Design of a minibinder against a bacterial CoA-binding domain-containing protein

The target is a CoA-binding domain-containing protein from Bacteria, with the sequence: MLDSKTAIEWIKKHKKVAIVGLSPKDDRPSYHVGQFLMAQGFEVTPIHPAHAEILGRPAKASLAQLAPGEIDWLDLFLNPSRLMDLLPEITRLKPGMVWCQLGVVDEEFNRKVEALGVLLVSDRCPKIEWRS
The binder is a 78-residue minibinder, and its starting sequence was: SMKERVQRFFGDFEIVLKNFAVFLQLGMGDDEDDIREFAEYAQREAGISAESFRRILAEVKRRHRDPEALRRFIQSLL

Predicted structure:
């Protein structure tokens, strides 16, 4: 797993992010992380099956609607028990990095993502780590 | 089959059916706020009542308590 300082330096140079599970509700961590990243100049693509637009950005219903190369990295807000379900799309997309948010941890998923040559961060938040 | 029941439930609204599969895939069926948001979406897009949506969701969850069984079910809809 990549350390926080290196991961933050990497995403500062790769600003196209898809945020899986970005909520339009302002009491959710994903909303605040989305806002924060947009304020830092990130091109945020929300992934949510129930909303066409979140935080002023057109949303995609699923990762299947992204083309390889369209985004630089994934920020994951989902139940850890569902992480393995995303592996086929991560394999197809081959993003530069997969960032699993706080509490989003699955050791098998982490090993498999790293085996693809994809940078991995887990159980961290880029908003929290930003100042380090 | 449960797949056929879900397909009949969503009817001609194939996009809503596929988005329901993603809703399940992301684990949103375990969070009341996520359930309410999808029910509102389904009502808006397909005229499905929140009550009817909650019933079909409960049935899907009841029949697929095992995570692997749920994964196979979700893939069958995608």
């Amino acid at each position: 797993m990549l350390d926080s300082k290196t991961a933050i330096e990497w995403i500062k140079k790769h600003k196209k992010v898809a945020i899986v599970g970005l909520s339009p509700k302002d009491d959710r961590p994903s909303y605040h992380v989305g806002q924060f990243l947009m304020a830092q100049g990130f091109e945020v693509t929300p992934i949510h099956p129930a909303h066409a637009e979140i935080l002023g950005r057109p949303a995609k219903a699923s990762l299947a609607q992204l083309a390889p190369g369209e985004i630089d990295w994934l920020d994951l807000f989902l139940n850890p028990s569902r992480l393995m379900d995303l592996l086929p799309e991560i394999t197809r997309l081959k993003p530069g990095m997969v960032w699993c948010q706080l509490g989003v941890v699955d050791e098998e998923f982490n090993r498999k993502v790293e085996a693809l040559g994809v940078l991995l961060v887990s159980d961290r938040c880029p908003k929290i780590e930003w100042r380090s | 089959s449960m797949k056929e029941r879900v397909q009949r439930f969503f009817g001609d609204f194939e996009i809503v059916l596929k988005n329901f599969a993603v809703f399940l895939q992301l684990g949103m069926g375990d969070d009341e706020d996520d359930i309410r948001e999808f029910a509102e979406y389904a009502q808006r897009e397909a005229g499905i009542s929140a009550e009817s949506f909650r019933r079909i969701l409960a049935e899907v969850k009841r029949r697929h308590r095992d995570p692997e069984a749920l994964r196979r079910f979700i893939q069958s809809l995608l």
Structures and outcomes alike are computed: a model's score of each predicted interface, not a laboratory assay, decided how every design fared.

The first design carried p.Asp33Glu and p.Ala69Val together. Asp33, in the binder's third helix, packed against the target's Lys25 and formed a salt bridge with the target's Arg28, though it also sat near the target's Asp27, a like charge. Ala69, in the fifth helix, had no steady target contact. The affinity of the double variant was estimated to be higher than that of the starting design, and it became the parent sequence. Glu33 now formed a salt bridge with Lys25, while Val69 still made no steady contact. An acid of either length probably suits this basic patch, but the gain cannot be assigned to either mutation alone.

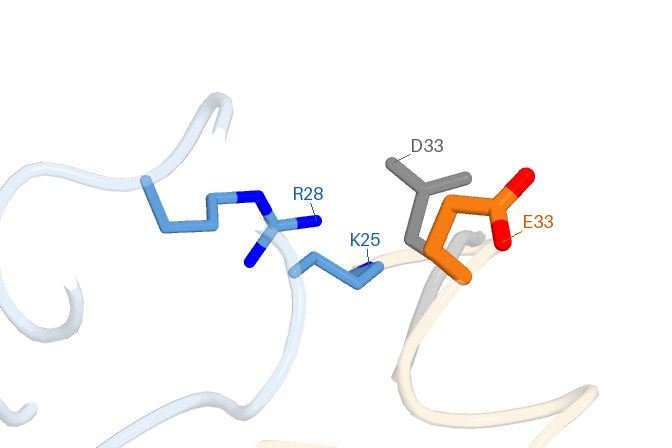
Close-up of p.Asp33Glu, with the old side chain in gray, the new one in orange and the target's Lys25 and Arg28 in blue. These views use one predicted model apiece and draw its polar contacts as dashes; the text follows the consensus of the predictions, so the two can differ.

The next design made a single change, p.Leu24Phe. Leu24 lies in the second helix and made only slight contact with the target's Arg82. In the predictions, the Phe24 binder underperformed the parent sequence by a wide margin, so Leu24 stayed. The model no longer gave a reliable placement for the new side chain against the target. The larger aromatic ring may have been too bulky for this position, although without a trustworthy pose that remains a guess.

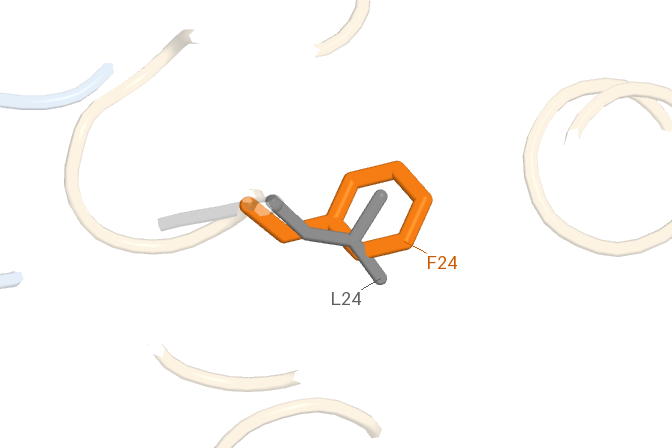
Close-up of p.Leu24Phe, with no target residue near enough to be drawn.

Then came p.Leu24Ile with p.Gln25Asn, neighbors in the second helix. Leu24 grazed the target's Arg82, while Gln25 packed against the target's Asp85 and Leu86. The model suggested that the pair hindered recognition of the target, and neither was kept. Ile24 still grazed Arg82, but Asn25 kept only the contact with Asp85. The shorter amide probably covers less of the target, though the two changes were not separated.

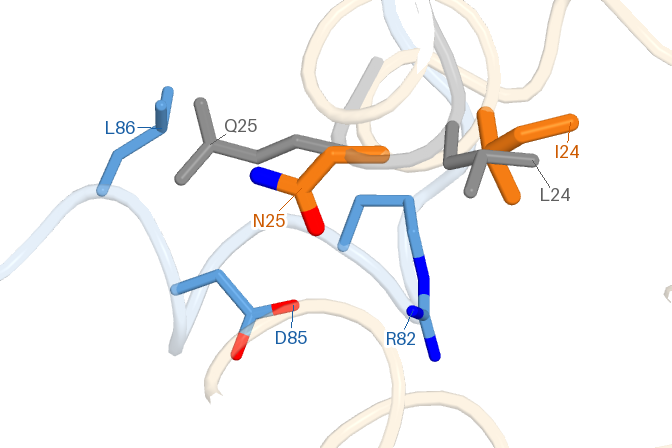
Close-up of p.Leu24Ile and p.Gln25Asn, with the target's Arg82, Asp85 and Leu86.

Another design combined p.Glu33Asp and p.Glu37His, both in the third helix. Glu33 formed its salt bridge with the target's Lys25. Glu37 packed against the same lysine, formed a salt bridge with it and hydrogen-bonded to the target's His51. With both mutations in place, the binder was predicted to bind the target far more weakly, and the parent sequence was unchanged. Neither new side chain had a dependable pose. Replacing Glu37 with histidine removes a full negative charge facing a lysine, a likely part of the problem, but the pair was tested only together.

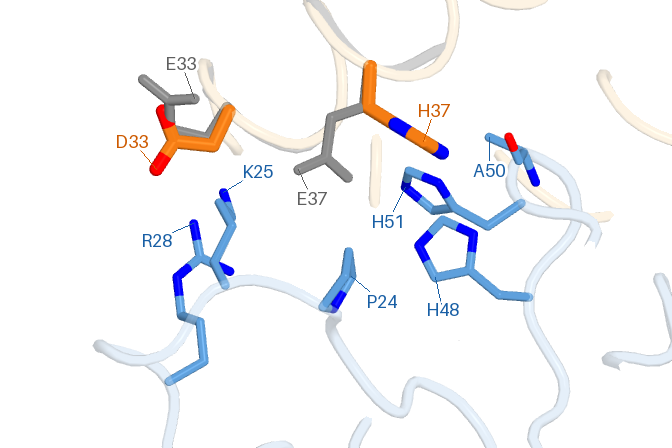
Close-up of p.Glu33Asp and p.Glu37His, the variant laid onto the earlier design's pose, with the target's Pro24, Lys25, Arg28, His48, Ala50 and His51.

The following design paired p.Asp30Glu with p.Glu37Lys. Asp30, in a loop, made slight contact with the target's Asn79, and Glu37 held the contacts with Lys25 and His51 just described. Relative to the parent sequence, predicted binding deteriorated severely, and both mutations were dropped. Once again the model could not place the altered side chains with confidence. Lys37 would set a positive charge near the target's Lys25, so repulsion is a reasonable inference, with any share due to Glu30 unknown.

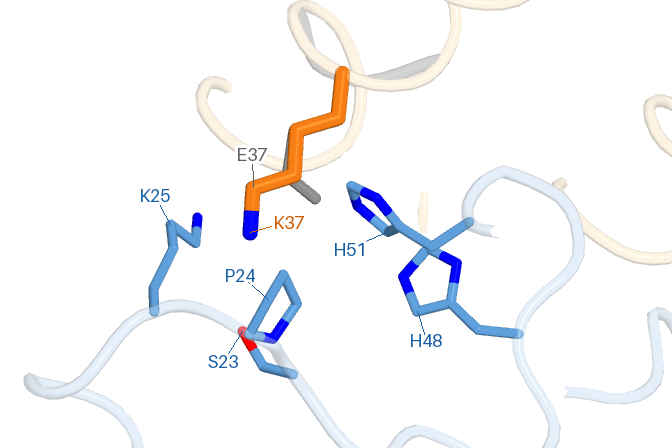
Close-up of p.Glu37Lys, the variant laid onto the earlier design's pose, with the target's Ser23, Pro24, Lys25, His48 and His51.

Two mutations in the fifth helix came next, p.Arg71Trp and p.Gln75Asn. Arg71 packed against the target's Asp85, while Gln75 had no steady contact. The affinity of this variant was estimated to be lower than that of the parent sequence, which was retained. Trp71 still packed against Asp85 and Asn75 still touched nothing steadily. Tryptophan cannot offer the positive charge that arginine brings to an acidic neighbor, which may explain the loss, although the mutations were tested as a pair.

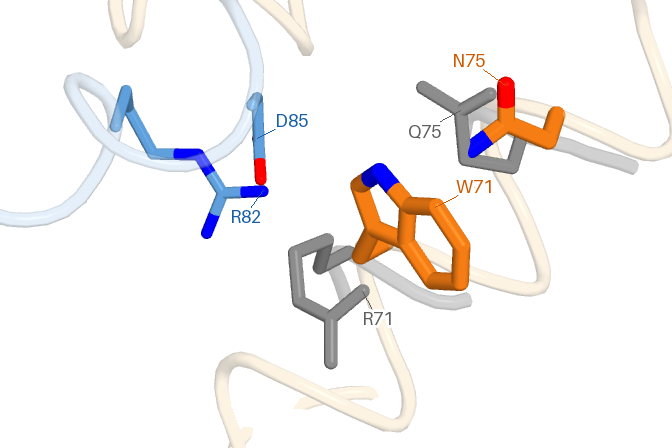
Close-up of p.Arg71Trp and p.Gln75Asn, with the target's Arg82 and Asp85.

The next design changed position 33 alone, with p.Glu33Trp. Glu33 had its salt bridge with the target's Lys25. In the predictions, the Trp33 binder outperformed the parent sequence and took its place. Trp33 packed against both Lys25 and Arg28, while the nearby Glu37 lost its salt bridge with Lys25 but kept its hydrogen bond to His51. The broad surface of tryptophan, spread over two target residues, may have made up for the lost charge pairing.

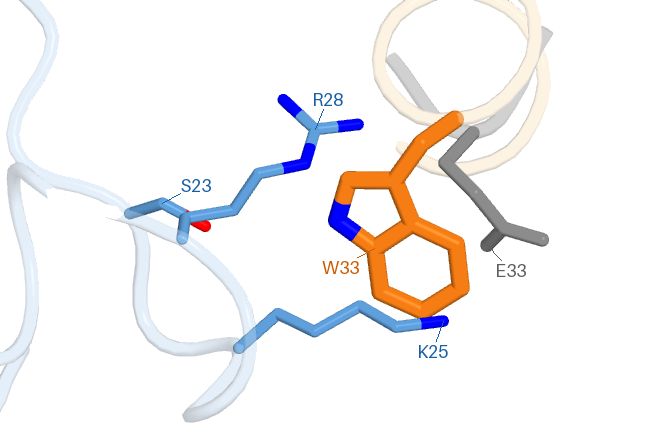
Close-up of p.Glu33Trp, with the target's Ser23, Lys25 and Arg28.

In the design after that, the mutation was p.Phe13His. Phe13 sits in a loop and had no steady contact with the target. The model suggested that this mutation greatly enhanced recognition of the target, and His13 was carried forward in the new parent sequence. His13 itself still made no steady contact. Elsewhere, the backbone of the binder's Pro67 gained a hydrogen bond to the target's Arg82. The benefit may have been indirect, but the contacts do not show how a change at position 13 would produce it.

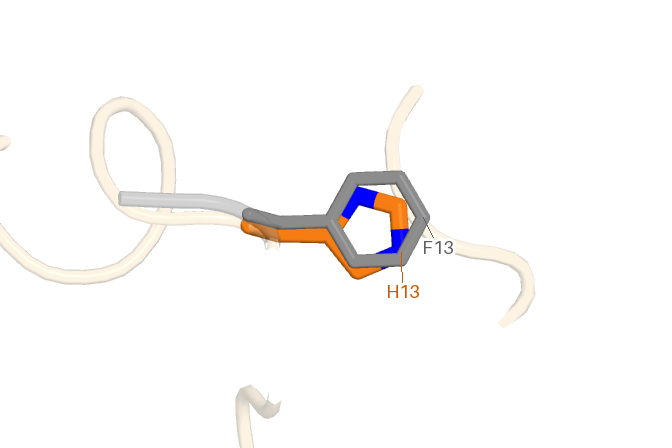
Close-up of p.Phe13His, with no target residue near enough to be drawn.

Position 33 was then revisited with p.Trp33Glu, replacing the tryptophan that packed against the target's Lys25 and Arg28. With Glu33 restored, the binder was predicted to bind about as strongly as before, and the parent sequence kept Trp33. Glu33 formed a salt bridge with Lys25 and packed against Arg28. Here, charge pairing seems to have offset the loss of the aromatic surface.

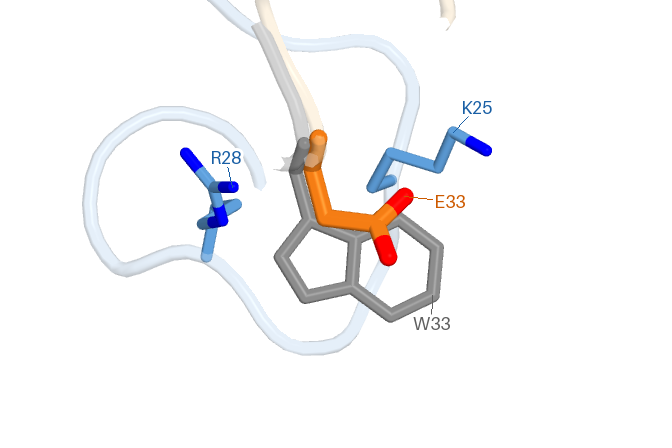
Close-up of p.Trp33Glu, with the target's Lys25 and Arg28.

The same tryptophan was replaced in p.Trp33Asp. Predicted binding held essentially unchanged relative to the parent sequence, which again kept Trp33. Asp33 packed against Lys25 and Arg28 and formed a salt bridge with Arg28, but it also lay near the target's Asp27. The favorable and unfavorable charges, together with the smaller side chain, may simply have balanced out.

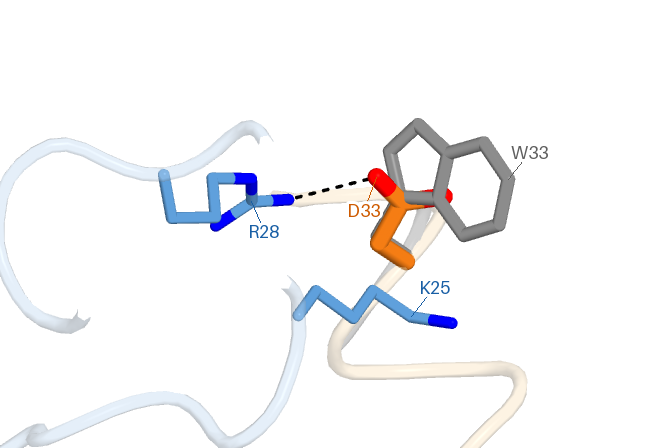
Close-up of p.Trp33Asp, with the target's Lys25 and Arg28.

The next design carried p.Ser76Ala in the fifth helix, where Ser76 had no steady target contact. The affinity of the Ala76 variant was estimated to be close to that of the parent sequence, and the mutation was not adopted. Ala76 had no steady contact either, so removing the small polar group apparently cost nothing at the interface.

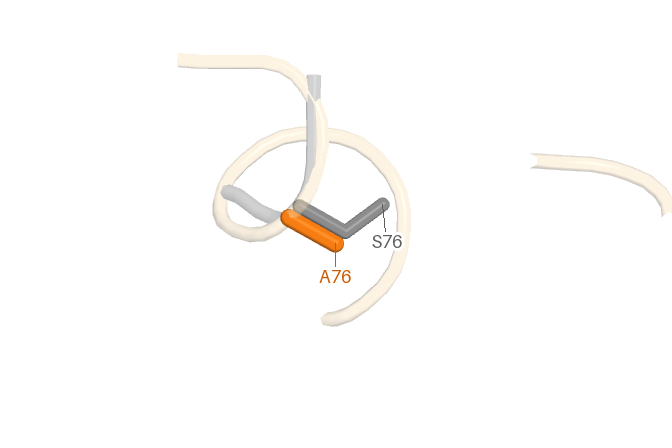
Close-up of p.Ser76Ala, with no target residue near enough to be drawn.

Position 37 was then changed on its own, with p.Glu37Tyr. In this parent sequence, Glu37 hydrogen-bonded to the target's His51. In the predictions, the Tyr37 binder underperformed the parent sequence by a large margin, and Glu37 stayed. Tyr37 kept a hydrogen bond to His51 and packed against Pro24, His48, Ala50 and His51, while the binder's Arg71 gained a salt bridge with the target's Asp85. More contacts did not mean a better prediction. The loss of negative charge near Lys25 is one plausible reason.

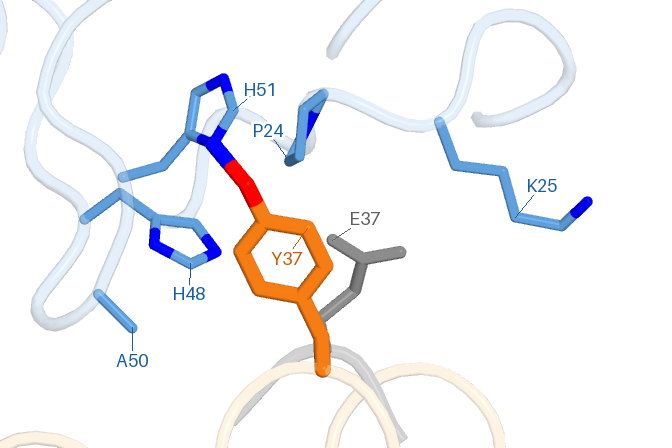
Close-up of p.Glu37Tyr, with the target's Pro24, Lys25, His48, Ala50 and His51.

A loop mutation followed, p.Gly27Gln. Gly27 made only slight contact with the target's Asn79 and Arg82. The model suggested that the mutation hindered recognition of the target, so the glycine was kept. Gln27 hydrogen-bonded to Asn79 and packed against it, but the neighboring Leu26 exchanged its contact with the target's Val20 for one with Leu78. The new hydrogen bond may not have repaid that disturbance.

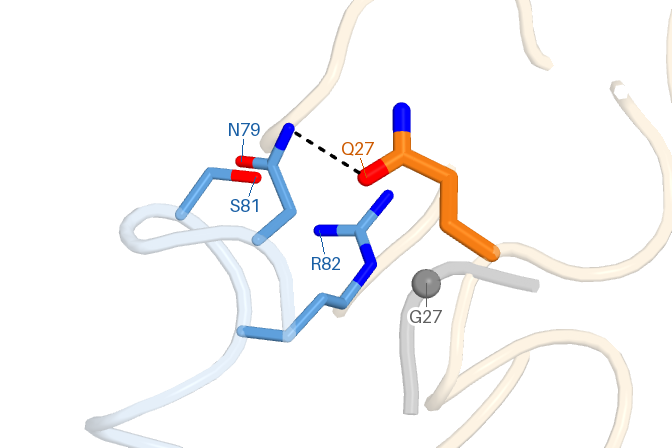
Close-up of p.Gly27Gln, with the target's Asn79, Ser81 and Arg82.

The next design tested p.Tyr41Leu in the third helix, where Tyr41 packed against the target's Ala50. With Leu41, the binder was predicted to bind the target more weakly, and the tyrosine remained. Leu41 still packed against Ala50, so the contact itself survived. Leucine lacks tyrosine's aromatic ring and hydroxyl, and the loss of one or both may account for the result.

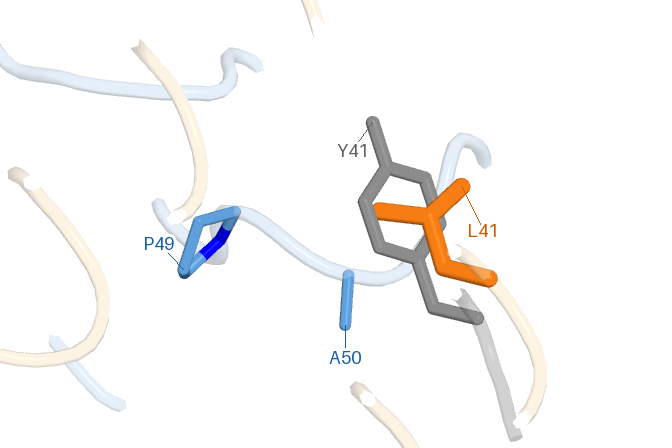
Close-up of p.Tyr41Leu, with the target's Pro49 and Ala50.

Another pair joined p.Val22Ala in the second helix to p.Leu70Tyr in the fifth. Val22 packed against the target's Pro49 and Ser62, and Leu70 against the target's Arg82. Relative to the parent sequence, predicted binding deteriorated, and neither mutation was kept. Ala22 only skimmed Pro49, Ala61 and Ser62, whereas Tyr70 still packed against Arg82. Glu37 gained a hydrogen bond to His48, and the one from Pro67's backbone to Arg82 disappeared. Alanine's smaller surface probably contributed, but the effect of Tyr70 was not isolated.

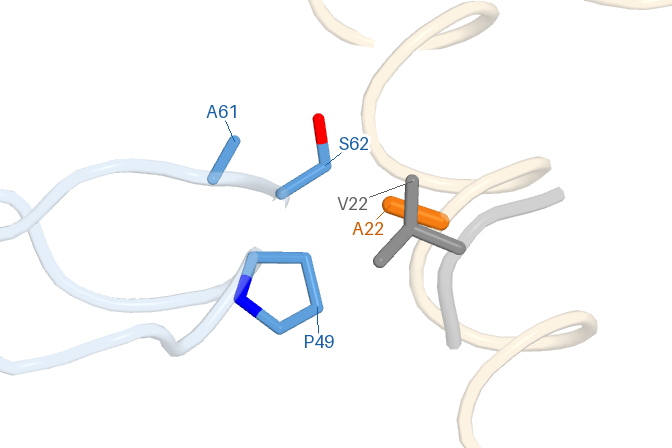
Close-up of p.Val22Ala, with the target's Pro49, Ala61 and Ser62.

Then came p.Asn19Gln in the second helix. The side chain of Asn19 hydrogen-bonded to the backbone of the target's Pro49, and the residue also packed against that proline. The affinity of the Gln19 variant was estimated to be far lower than that of the parent sequence, which kept its asparagine. Gln19 retained both interactions, and Glu37 even gained a hydrogen bond to His48. The listed contacts therefore do not explain the drop; the longer side chain may fit less comfortably.

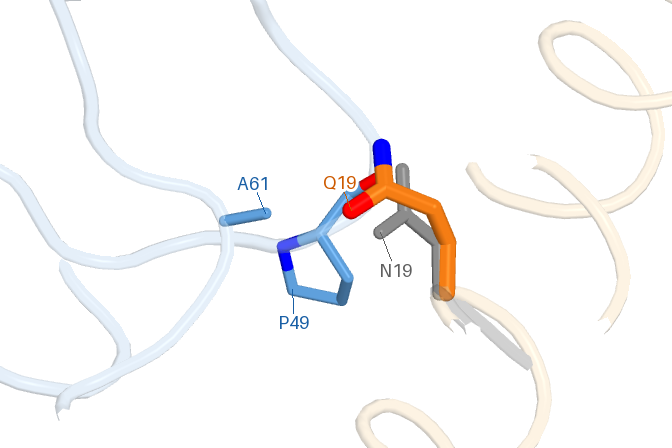
Close-up of p.Asn19Gln, with the target's Pro49 and Ala61.

The following design combined p.Val22Glu with p.Glu37Tyr. Val22 packed against the target's Pro49 and Ser62, and Glu37 hydrogen-bonded to the target's His51. In the predictions, this binder fell far below the parent sequence, and both original residues stayed. Neither replacement could be placed reliably. Tyrosine at position 37 had already been predicted to be strongly unfavorable alone, and a charged residue in place of Val22 may have added to the damage, though its own share is unknown.

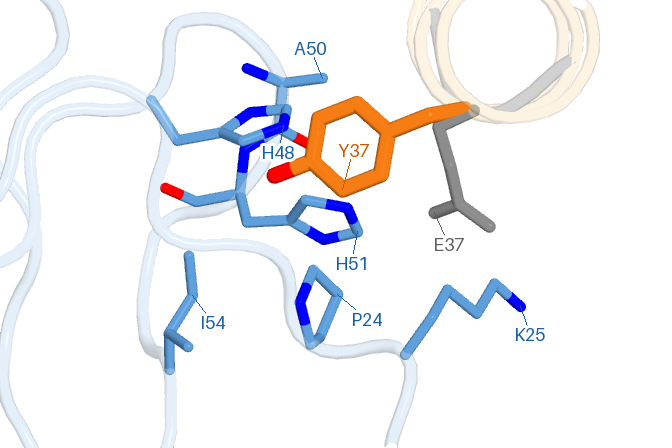
Close-up of p.Glu37Tyr, the variant laid onto the earlier design's pose, with the target's Pro24, Lys25, His48, Ala50, His51 and Ile54.

That was the last design. The best of the run was the one that introduced p.Phe13His, which also carried Trp33 and Val69. It was predicted to be far better than the starting design, from which it differs at those three positions.

The final sequence is: SMKERVQRFFGDHEIVLKNFAVFLQLGMGDDEWDIREFAEYAQREAGISAESFRRILAEVKRRHRDPEVLRRFIQSLL

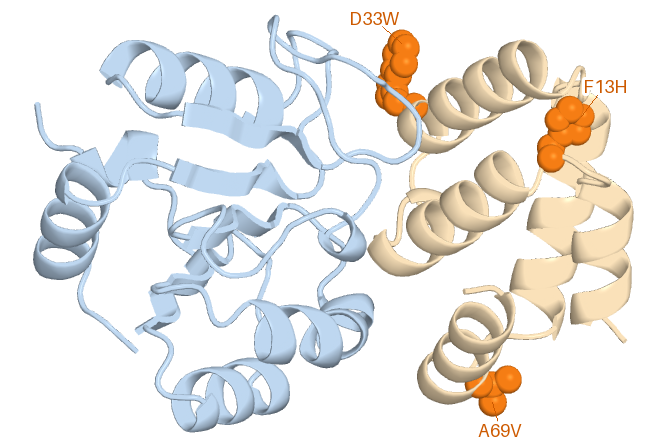
The whole final complex, with the target in pale blue, the binder in pale orange and the side chains that differ from the start as orange spheres.

Taken together, the predictions favor a binder that matches the distinct surfaces of this target. Near the target's Lys25, Arg28 and His51, position 37 should remain glutamate: histidine, lysine and tyrosine all accompanied large predicted losses, and tyrosine did so alone. Position 33 is more forgiving. Tryptophan, glutamate and aspartate were predicted to be about equal in the final background, so either a broad aromatic or an acid can serve there. Asp31 and Asp34 also pair with Arg28, but neither was varied.

Around the target's Pro49, Ala50 and Ser62, the predictions favor asparagine at position 19, a compact nonpolar residue such as valine at 22, and tyrosine at 41. The evidence for position 22 is weaker because its changes were always paired with others. Near the target's Arg82, Asp85 and Leu86, Leu24, Gln25 and Arg71 are best left in place, with phenylalanine at 24 the clearest thing to avoid. Gly27 should stay small, since a new hydrogen bond there did not improve the prediction.

Positions away from the interface deserve attention too: His13 brought a large predicted gain without touching the target. The broader caution is against judging a mutation by its contacts alone, because Tyr37 and Gln27 gained contacts and Gln19 kept its own, yet all three were predicted to weaken binding.